Target: low molecular weight protein arginine phosphatase from a Syntrophomonadaceae bacterium (the chain shown may be one domain of it): MKKIVFICTGNTCRSPMAKGIMDNILREKYPLLKEQIEIETAGLMVFNGAPASAGAIRVMEEVGVDLLTHEAQMVSQEMLDSAEWILAMTKGHKDYLSEQFHQPQGLYTLYELVGEEKDILDPFGGEEEIYRECREELEGVIIRIIDVLNAEIK

Starting binder, a nanobody, numbered sequentially from its first residue: QVQLAETGGGLVQPGGARTLSCAASESSLVSVIMGWYRQAPGKPRELVAEITVLGKTKYGDSLKGRFTISRDNAANTVNLQMNNLAPEDTALYYCNAEYSELGETTDYWGQGTQVTVSS

Predicted structure:
Amino acid sequence: MKKIVFICTGNTCRSPMAKGIMDNILREKYPLLKEQIEIETAGLMVFNGAPASAGAIRVMEEVGVDLLTHEAQMVSQEMLDSAEWILAMTKGHKDYLSEQFHQPQGLYTLYELVGEEKDILDPFGGEEEIYRECREELEGVIIRIIDVLNAEIK
Amino acid sequence: QVQLAETGGGLVQPGGARTLSCAASESSLVSVIMGWYRQAPGKPRELVAEITVLGKTKYGDSLKGRFTISRDNAANTVNLQMNNLAPEDTALYYCNAEYSELGETTDYWGQGTQVTVSS
Repeated sequence: MKKIVFICTGNTCRSPMAKGIMDNILREKYPLLKEQIEIETAGLMVFNGAPASAGAIRVMEEVGVDLLTHEAQMVSQEMLDSAEWILAMTKGHKDYLSEQFHQPQGLYTLYELVGEEKDILDPFGGEEEIYRECREELEGVIIRIIDVLNAEIK
Repeated sequence: QVQLAETGGGLVQPGGARTLSCAASESSLVSVIMGWYRQAPGKPRELVAEITVLGKTKYGDSLKGRFTISRDNAANTVNLQMNNLAPEDTALYYCNAEYSELGETTDYWGQGTQVTVSS
């Protein structure tokens, strides 16, 4: 069993959306890999127990993902130590994790795994279309990430 | 569409060392596995080494410890460091890159670079 942790700032937008997207793609197209992967999400600056943002809930509902039970949580050293891969939305998140935690292993930005230097921009406070654009960007990069991780596990 | 260019072959003394390099043509995609195979005259092609994006390696059964594979994902290159070379290592060395899309794989091959270990 390989654990993936998605990290964003508040754990209410990008990281719960990323988990939902990865779960959907694994279920639909990679059923054997899905059995080998466990996905968690966390944030760097979290109001514990906060729900996913309304924008994230709405755009993820469009693709059959229910975020209504999501509860935001703060990242911990124990969580990072147990993770095979720590996937940060931005370079700033990655740098913060490297500076504030003890020797995190398997730490990458999402785009770094596909050979690019790019951030997933925060949709927080935007209109619903900004959340939908974020979901579509996450869909595009996560399907490529799955192919990279599948080769790692085989 | 993807083209692989091997360099670093040539003549080497027994016990010597050599580094092979392979560059994949520019693409927005990174290959999920890159590697090296070799074929000596009259023998089947065999795996030398392969390496994933995140650095997981696999070596041919008799080559572990003498050969080291590495890759640079930003440059889309793979290198094979060969140490303590012997006449039995004489072969045509091929670069291989595997690309994956939605779990379906496509392999690309270079034209090969000759390594000859003198007696």

Every structure and every change in binding described here is a model's computed prediction; none of it was observed in an experiment.

## Variant 1: T to S at position 52

Our model estimates that T to S at position 52 diminishes binding. Position 52 is in the second CDR loop, and the comparison is with the starting design, which is the first running best. There, the T52 side chain hydrogen-bonds to target E152 and also rests against it. S52 keeps the hydrogen bond but loses the packing. Nearby, binder K56 loses its hydrogen bond to the backbone of target K154. A likely reason is that S has the hydroxyl of T but not its methyl group, so it covers less of E152. The starting design remains the running best.

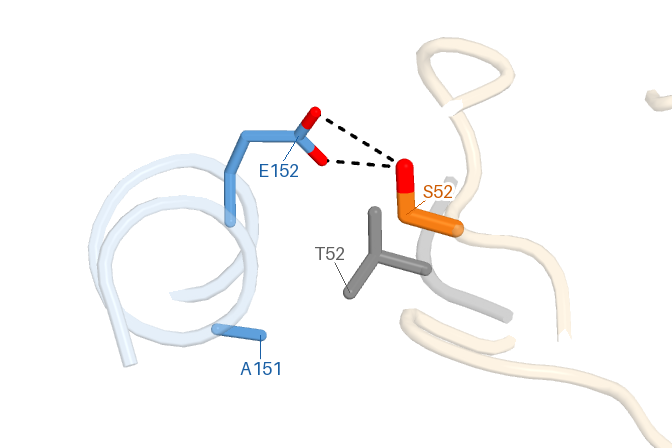
Close-up of T to S at position 52, with the old side chain in gray, the new one in orange and target residues A151 and E152 in blue. Here and below, any dashes link polar atoms that lie close in one sampled model; a bond that most other predictions lack is treated as absent in the text.

## Variant 2: T to Y at position 52 and L to R at position 54

Entry note: the variant with T to Y at position 52 and L to R at position 54 is predicted to bind the target far less tightly than the running best. Both residues are in the second CDR loop. T52 holds target E152, while L54 sits against target W85, Y108, L113 and E152 and makes a backbone hydrogen bond to E152. The model gives no trustworthy placement for either new side chain, so their contacts can't be read. One plausible problem is a charged R where L met a largely hydrophobic surface, despite the acidic E152 nearby. The two replacements arrive together, so their shares of the loss are unknown. The running best is unchanged.

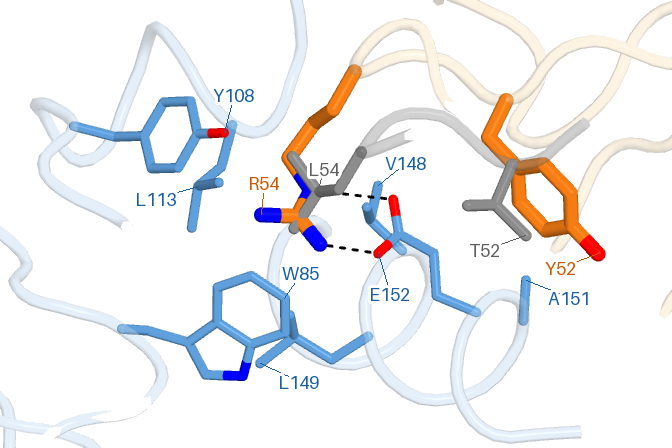
Close-up of L to R at position 54 and T to Y at position 52, with target residues W85, Y108, L113, V148, L149, A151 and E152.

## Variant 3: V to I at position 53

The thing to know about V to I at position 53 is that it is predicted to weaken the interaction with the target. V53, between the two positions just discussed, rests against target V148. The model can't place I53 reliably. Both side chains are hydrophobic, so polarity is not the issue; the extra carbon of I may simply be more than this spot accommodates. V53 stays in the running best.

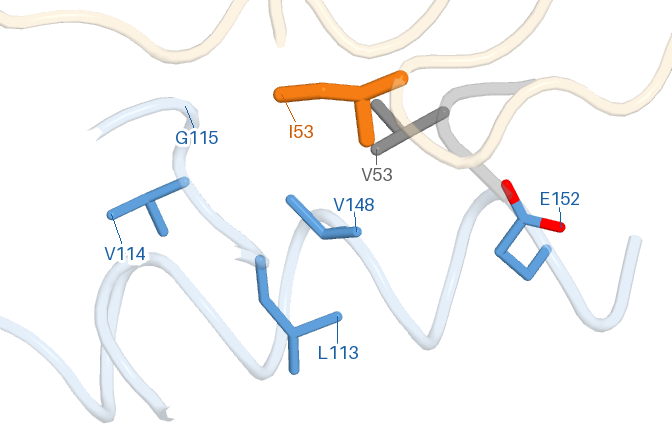
Close-up of V to I at position 53, with target residues L113, V114, G115, V148 and E152.

## Variant 4: V to Y at position 32

Basically, V to Y at position 32 pushes predicted binding downward. V32, in the first CDR loop, sits against target D147, V148 and A151. Y32 has no lasting contact with the target. Its neighbors rearrange: binder S31 reaches target V114 and makes a backbone hydrogen bond to target R144, while T52 touches A151 but loses its packing against E152. The bulky aromatic ring probably doesn't fit where the compact V did, and the new contacts around it don't appear to compensate. The running best keeps V32.

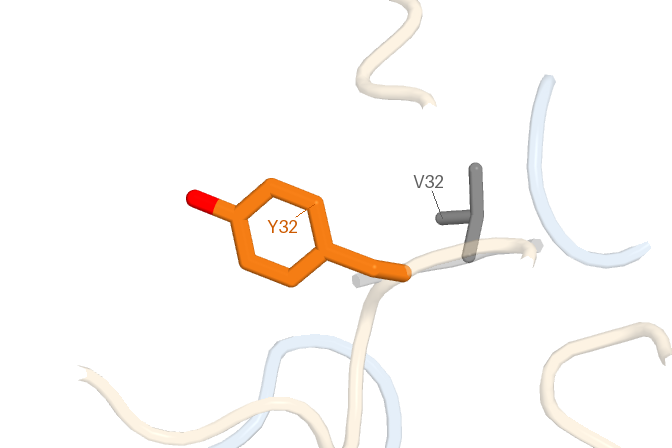
Close-up of V to Y at position 32, with the old binder laid onto the new pose and no target residue close enough to be drawn.

## Variant 5: L to I at position 54 and L to K at position 102

L to I at position 54 together with L to K at position 102 is predicted to be strongly unfavorable for binding. L54 covers target W85, Y108, L113 and E152 from the second CDR loop. L102, in the third, rests against target I143 and makes a backbone hydrogen bond to target D147. Neither new residue is placed with confidence. K brings a positive charge to a spot where L meets hydrophobic I143, which may hurt, but I at position 54 could also contribute. The pair can't be separated here, and neither replacement is carried forward.

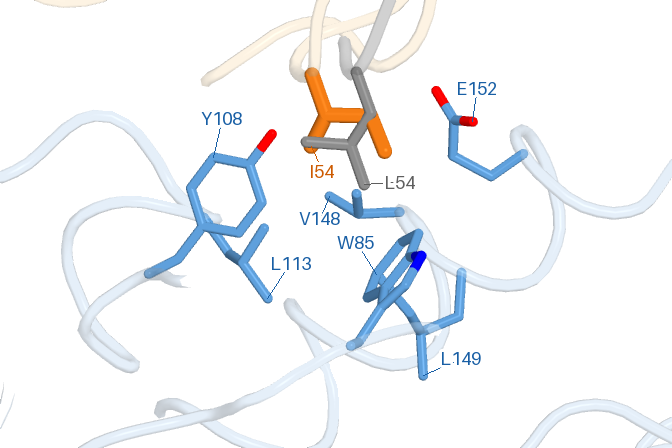
Close-up of L to I at position 54, with target residues W85, Y108, L113, V148, L149 and E152.

## Variant 6: V to N at position 53 and L to H at position 54

Entry for V to N at position 53 and L to H at position 54; relative to the running best, predicted binding deteriorates sharply. The replacements swap two adjacent hydrophobic residues for polar ones. V53 had target V148 as its partner, and L54 had W85, Y108, L113 and E152. The model is unsure where N53 and H54 go. Losing hydrophobic character at both positions is a reasonable explanation, though the variant doesn't show which loss matters more. The running best retains V53 and L54.

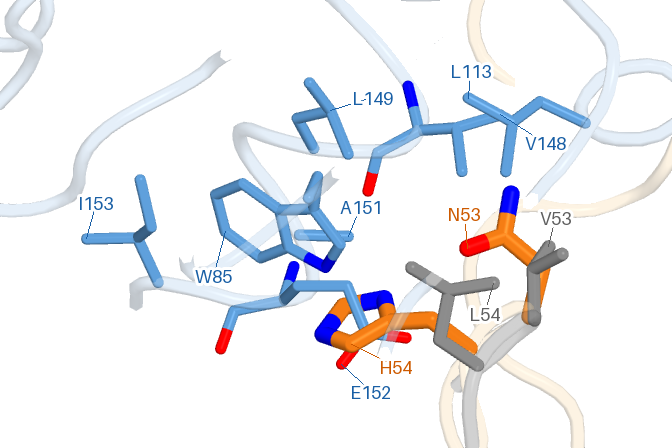
Close-up of L to H at position 54 and V to N at position 53, with the variant laid onto the earlier design's pose and target residues W85, L113, V148, L149, A151, E152 and I153.

## Variant 7: G to R at position 103

Our model estimates that G to R at position 103 greatly diminishes binding. G103 is in the third CDR loop and has no side chain to offer; its backbone hydrogen-bonds to target Y30 and D147. The pose of R103 is too uncertain to say whether those bonds survive. R could in principle attract the acidic D147, so charge alone doesn't account for the drop. The likelier trouble is size, with a long side chain added where the backbone runs close to the target. G103 stays.

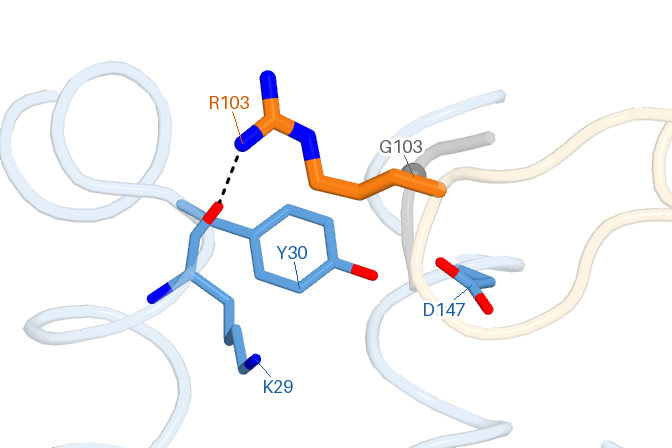
Close-up of G to R at position 103, with target residues K29, Y30 and D147.

## Variant 8: S to N at position 100

Entry note: the S to N variant at position 100 is predicted to bind the target less tightly than the running best. S100, in the third CDR loop, rests against target D147, and N100 does the same. No other contact is seen to change, so the contacts don't explain the result. N is larger than S, which may matter in ways a contact list doesn't capture. The running best keeps S100.

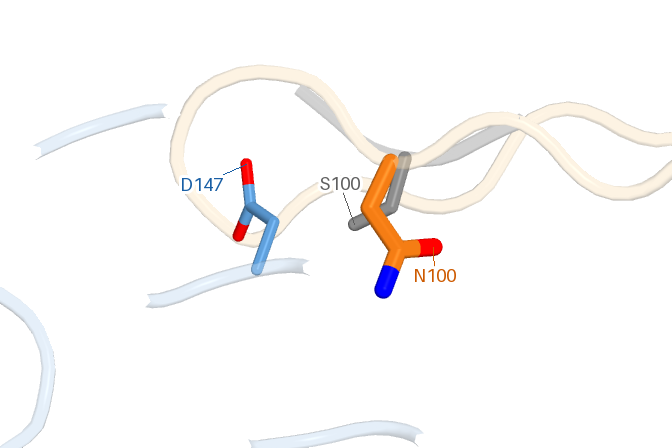
Close-up of S to N at position 100, with target residue D147.

## Variant 9: S to D at position 28 and L to K at position 54

The thing to know about S to D at position 28 with L to K at position 54 is that the pair is predicted to weaken the interaction with the target severely. S28, in the first CDR loop, only grazes target R144. L54 has the broad contact with W85, Y108, L113 and E152. Neither D28 nor K54 gets a dependable position. D has a charge opposite to that of R144, but no contact between them can be relied on. The charged K in place of hydrophobic L54 is the more obvious suspect, though the effects aren't separated. The running best stays as it was.

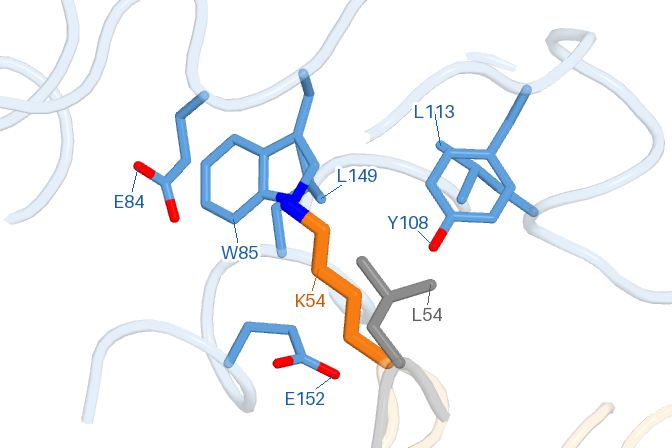
Close-up of L to K at position 54, with the variant laid onto the earlier design's pose and target residues E84, W85, Y108, L113, L149 and E152.

## Variant 10: L to Y at position 29

Basically, L to Y at position 29 pushes predicted binding upward. L29, in the first CDR loop, has no lasting contact with the target. Y29 makes a slight one, brushing target R144. An aromatic ring with a polar hydroxyl can suit a neighboring R better than a purely aliphatic side chain, but so light a contact explains the gain only in part. Y29 is carried forward, and this variant becomes the running best.

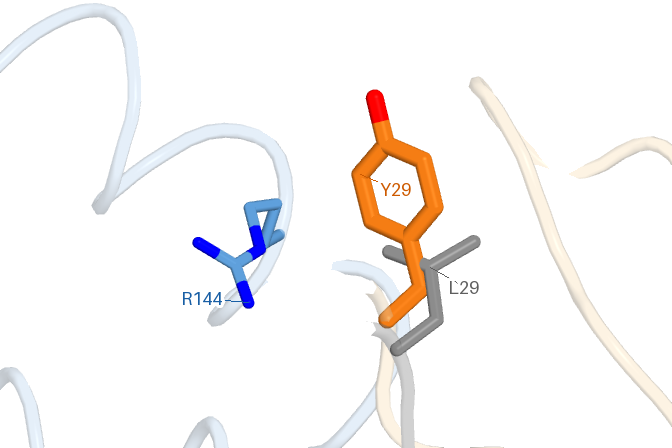
Close-up of L to Y at position 29, with target residue R144.

## Variant 11: V to T at position 30 and T to V at position 52

V to T at position 30 together with T to V at position 52 is predicted to be strongly unfavorable for binding. In the running best, V30 sits against target V114 from the first CDR loop, and T52 hydrogen-bonds to target E152 and packs there. Neither replacement has a pose worth trusting. In effect the polar and hydrophobic roles are exchanged: T30 is less suited to V114, and V52 has no hydroxyl with which to bond E152. Either change could be costly, and the variant doesn't divide the blame. The Y29 design remains the running best.

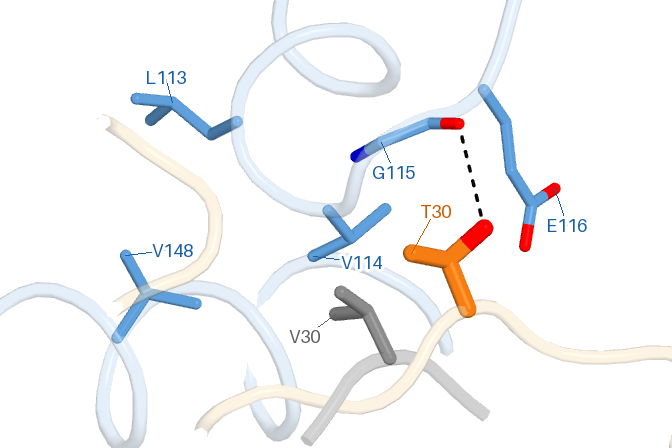
Close-up of V to T at position 30, with target residues L113, V114, G115, E116 and V148.

## Variant 12: L to A at position 54 and S to D at position 100

Entry for L to A at position 54 and S to D at position 100; relative to the running best, predicted binding deteriorates sharply. L54 gives up its packing on target W85, Y108, L113 and E152, leaving A54 with only a backbone hydrogen bond to Y108. S100 hydrogen-bonds to target D147 in the running best; D100 still rests against D147 and gains a salt bridge with target K154. Elsewhere, V53 reaches L113, but K56 loses its hydrogen bond to the K154 backbone and G103 its backbone hydrogen bond to D147. The small A probably covers too little surface, though D100 may share responsibility. Neither replacement is kept.

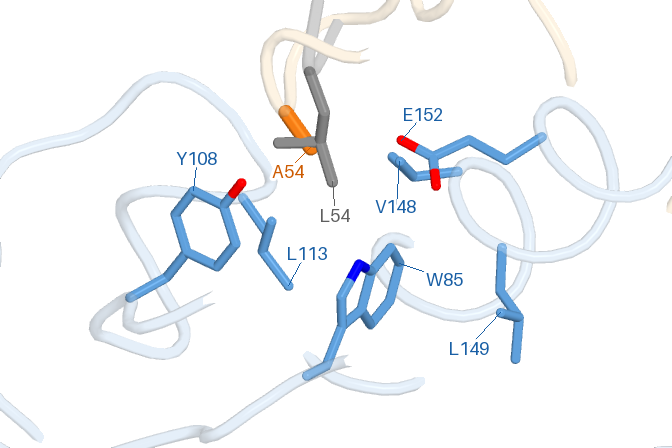
Close-up of L to A at position 54, with target residues W85, Y108, L113, V148, L149 and E152.

## Variant 13: T to G at position 52

Our model estimates that T to G at position 52 greatly diminishes binding. T52's hydrogen bond and packing on target E152 both disappear, and G52 merely skims that residue. Binder V32 also loses its contact with target D147. The simplest reading is that G has no side chain with which to hold E152. S at this position kept the hydrogen bond and had a smaller predicted loss. T52 stays in the running best.

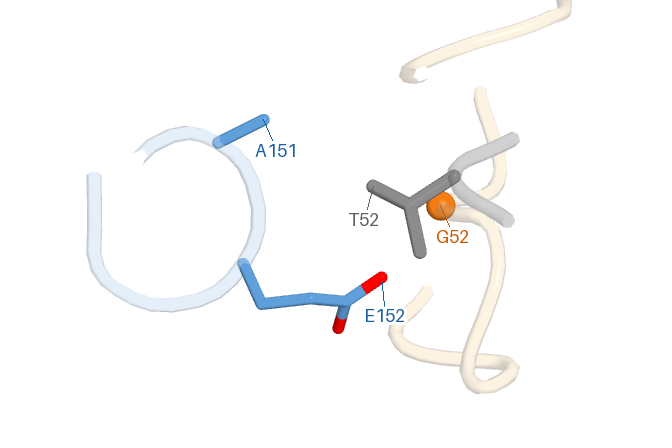
Close-up of T to G at position 52, with target residues A151 and E152.

## Variant 14: E to D at position 98 and S to N at position 100

Entry note: the variant with E to D at position 98 and S to N at position 100 is predicted to bind the target far less tightly than the running best. Both positions are in the third CDR loop. E98 forms a salt bridge with target K154, and S100 hydrogen-bonds to and rests against target D147. The new side chains can't be located with confidence. D keeps the negative charge of E but is shorter, so it may reach K154 less well. N100 alone was already predicted to be harmful in the starting design, so E98D can't be given the whole loss. The running best is unchanged.

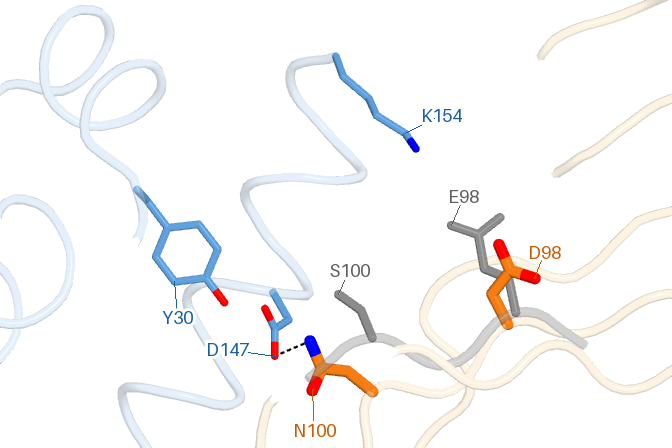
Close-up of S to N at position 100 and E to D at position 98, with target residues Y30, D147 and K154.

## Variant 15: L to Y at position 54

The thing to know about L to Y at position 54 is that it is predicted to weaken the interaction with the target. Locally, Y54 looks busy: it hydrogen-bonds to target W85 and E152 and packs on W85, Y108, L113 and V148. But the whole pose shifts. V53 gains target V114 and K56 gains a salt bridge with E152, while V30 loses V114, V32 loses D147 and T52 loses its hydrogen bond to E152. The larger ring probably forces an adjustment whose costs outweigh its new contacts. L54 remains in the running best.

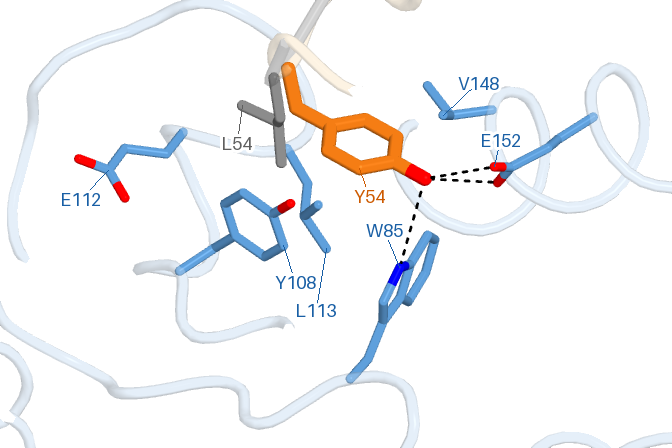
Close-up of L to Y at position 54, with the old binder laid onto the new pose and target residues W85, Y108, E112, L113, V148 and E152.

## Variant 16: V to L at position 53

Basically, V to L at position 53 pushes predicted binding sharply downward. L53 still rests against target V148, as V53 did, and neighboring L54 even gains contact with V148. The listed contacts therefore don't explain the drop. L is larger than V, as I is, so limited space remains a possible reason. V53 is retained.

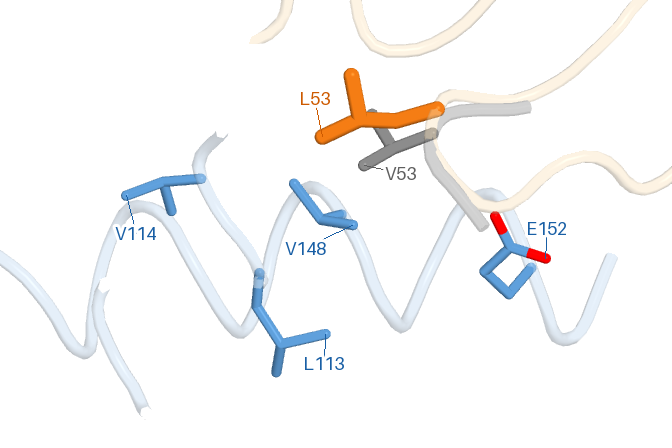
Close-up of V to L at position 53, with target residues L113, V114, V148 and E152.

## Variant 17: L to N at position 54

L to N at position 54 is predicted to be strongly unfavorable for binding. This time the position changes alone. L54 rests on target W85, Y108, L113 and E152 and has a backbone hydrogen bond to E152; N54 has no reliable placement. N is polar and a poor substitute for L against the hydrophobic part of this surface, which probably accounts for much of the loss. The running best keeps L54.

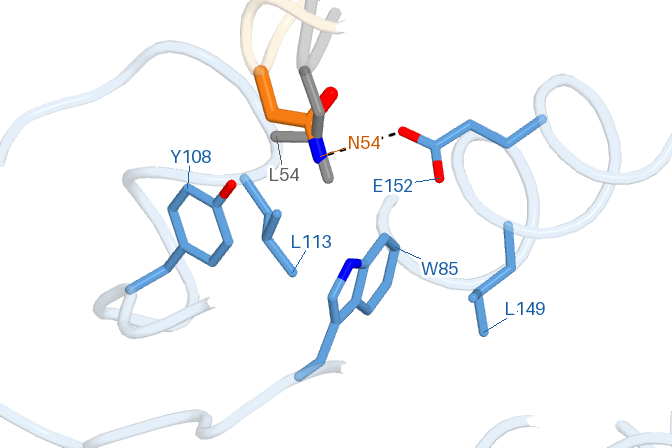
Close-up of L to N at position 54, with target residues W85, Y108, L113, L149 and E152.

## Variant 18: V to I at position 30 and S to A at position 100

Entry for V to I at position 30 and S to A at position 100; relative to the running best, predicted binding improves. I30 sits against target V114, just as V30 did. A100 still rests against target D147 but gives up the hydrogen bond S100 made there. I offers a little more hydrophobic surface to V114, which may help, but the gain can't be assigned to either replacement. Both are carried forward, making this the new running best.

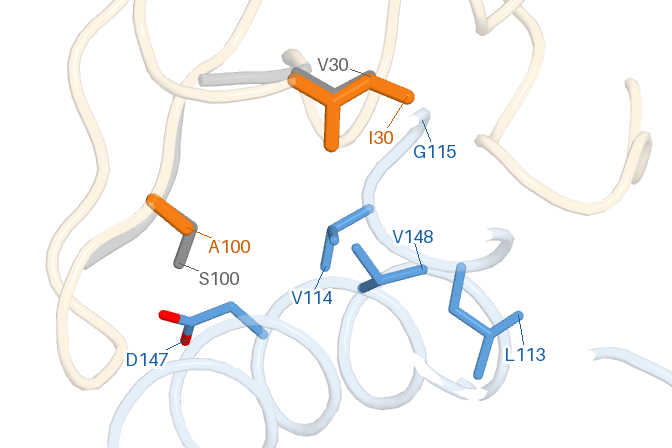
Close-up of V to I at position 30 and S to A at position 100, with target residues L113, V114, G115, D147 and V148.

## Final design

The last variant is the overall best. It differs from the starting design by L29Y, V30I and S100A, and is predicted to bind far better than that start. The model is confident in its interface, where Y29 now rests against target R144.

Final binder: QVQLAETGGGLVQPGGARTLSCAASESSYISVIMGWYRQAPGKPRELVAEITVLGKTKYGDSLKGRFTISRDNAANTVNLQMNNLAPEDTALYYCNAEYAELGETTDYWGQGTQVTVSS

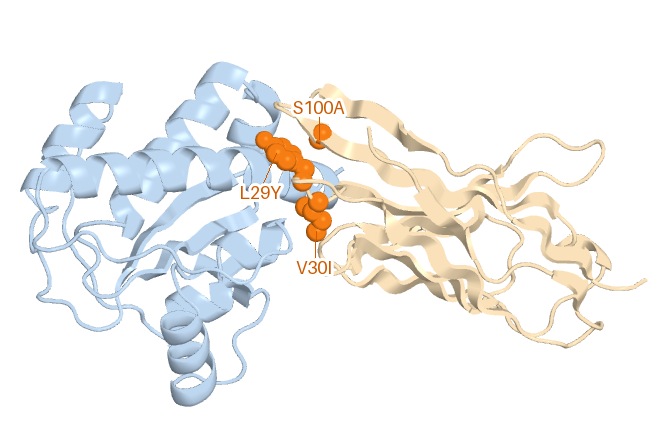
The whole final complex, with the target in pale blue, the binder in pale orange and the side chains that differ from the start as orange spheres.

## What this target wants from a binder

The predictions favor a hydrophobic second CDR loop with one polar anchor. Position 54 carries the broadest contact, against target W85, Y108, L113 and E152, and wants L. Y and N are each predicted to be worse on their own; R, I, H, K and A appear only in losing pairs, so their individual costs are less certain. Position 53 favors a compact V against target V148, since I and L both lose despite being hydrophobic. Position 52 wants T, whose hydroxyl and methyl both serve target E152; S loses some binding and G much more.

In the first CDR loop, position 32 favors a small hydrophobic V over a bulky Y. Position 30 suits a hydrophobic side chain facing target V114, with I present in the best design, though its own contribution is untested. Position 29 favors Y near target R144.

In the third CDR loop, G103 is best left without a side chain so its backbone can meet target Y30 and D147. Position 100 appears to prefer something small beside D147: N is predicted to hurt, while A is tolerated at least alongside I30. L102 against target I143 and E98 facing target K154 look worth keeping, but their replacements were only modelled in pairs.

Overall, the predictions advise against polar or charged side chains in the hydrophobic contacts, and against extra bulk where the fit already seems close. They also warn that a new contact, even a hydrogen bond or salt bridge, doesn't guarantee a better design.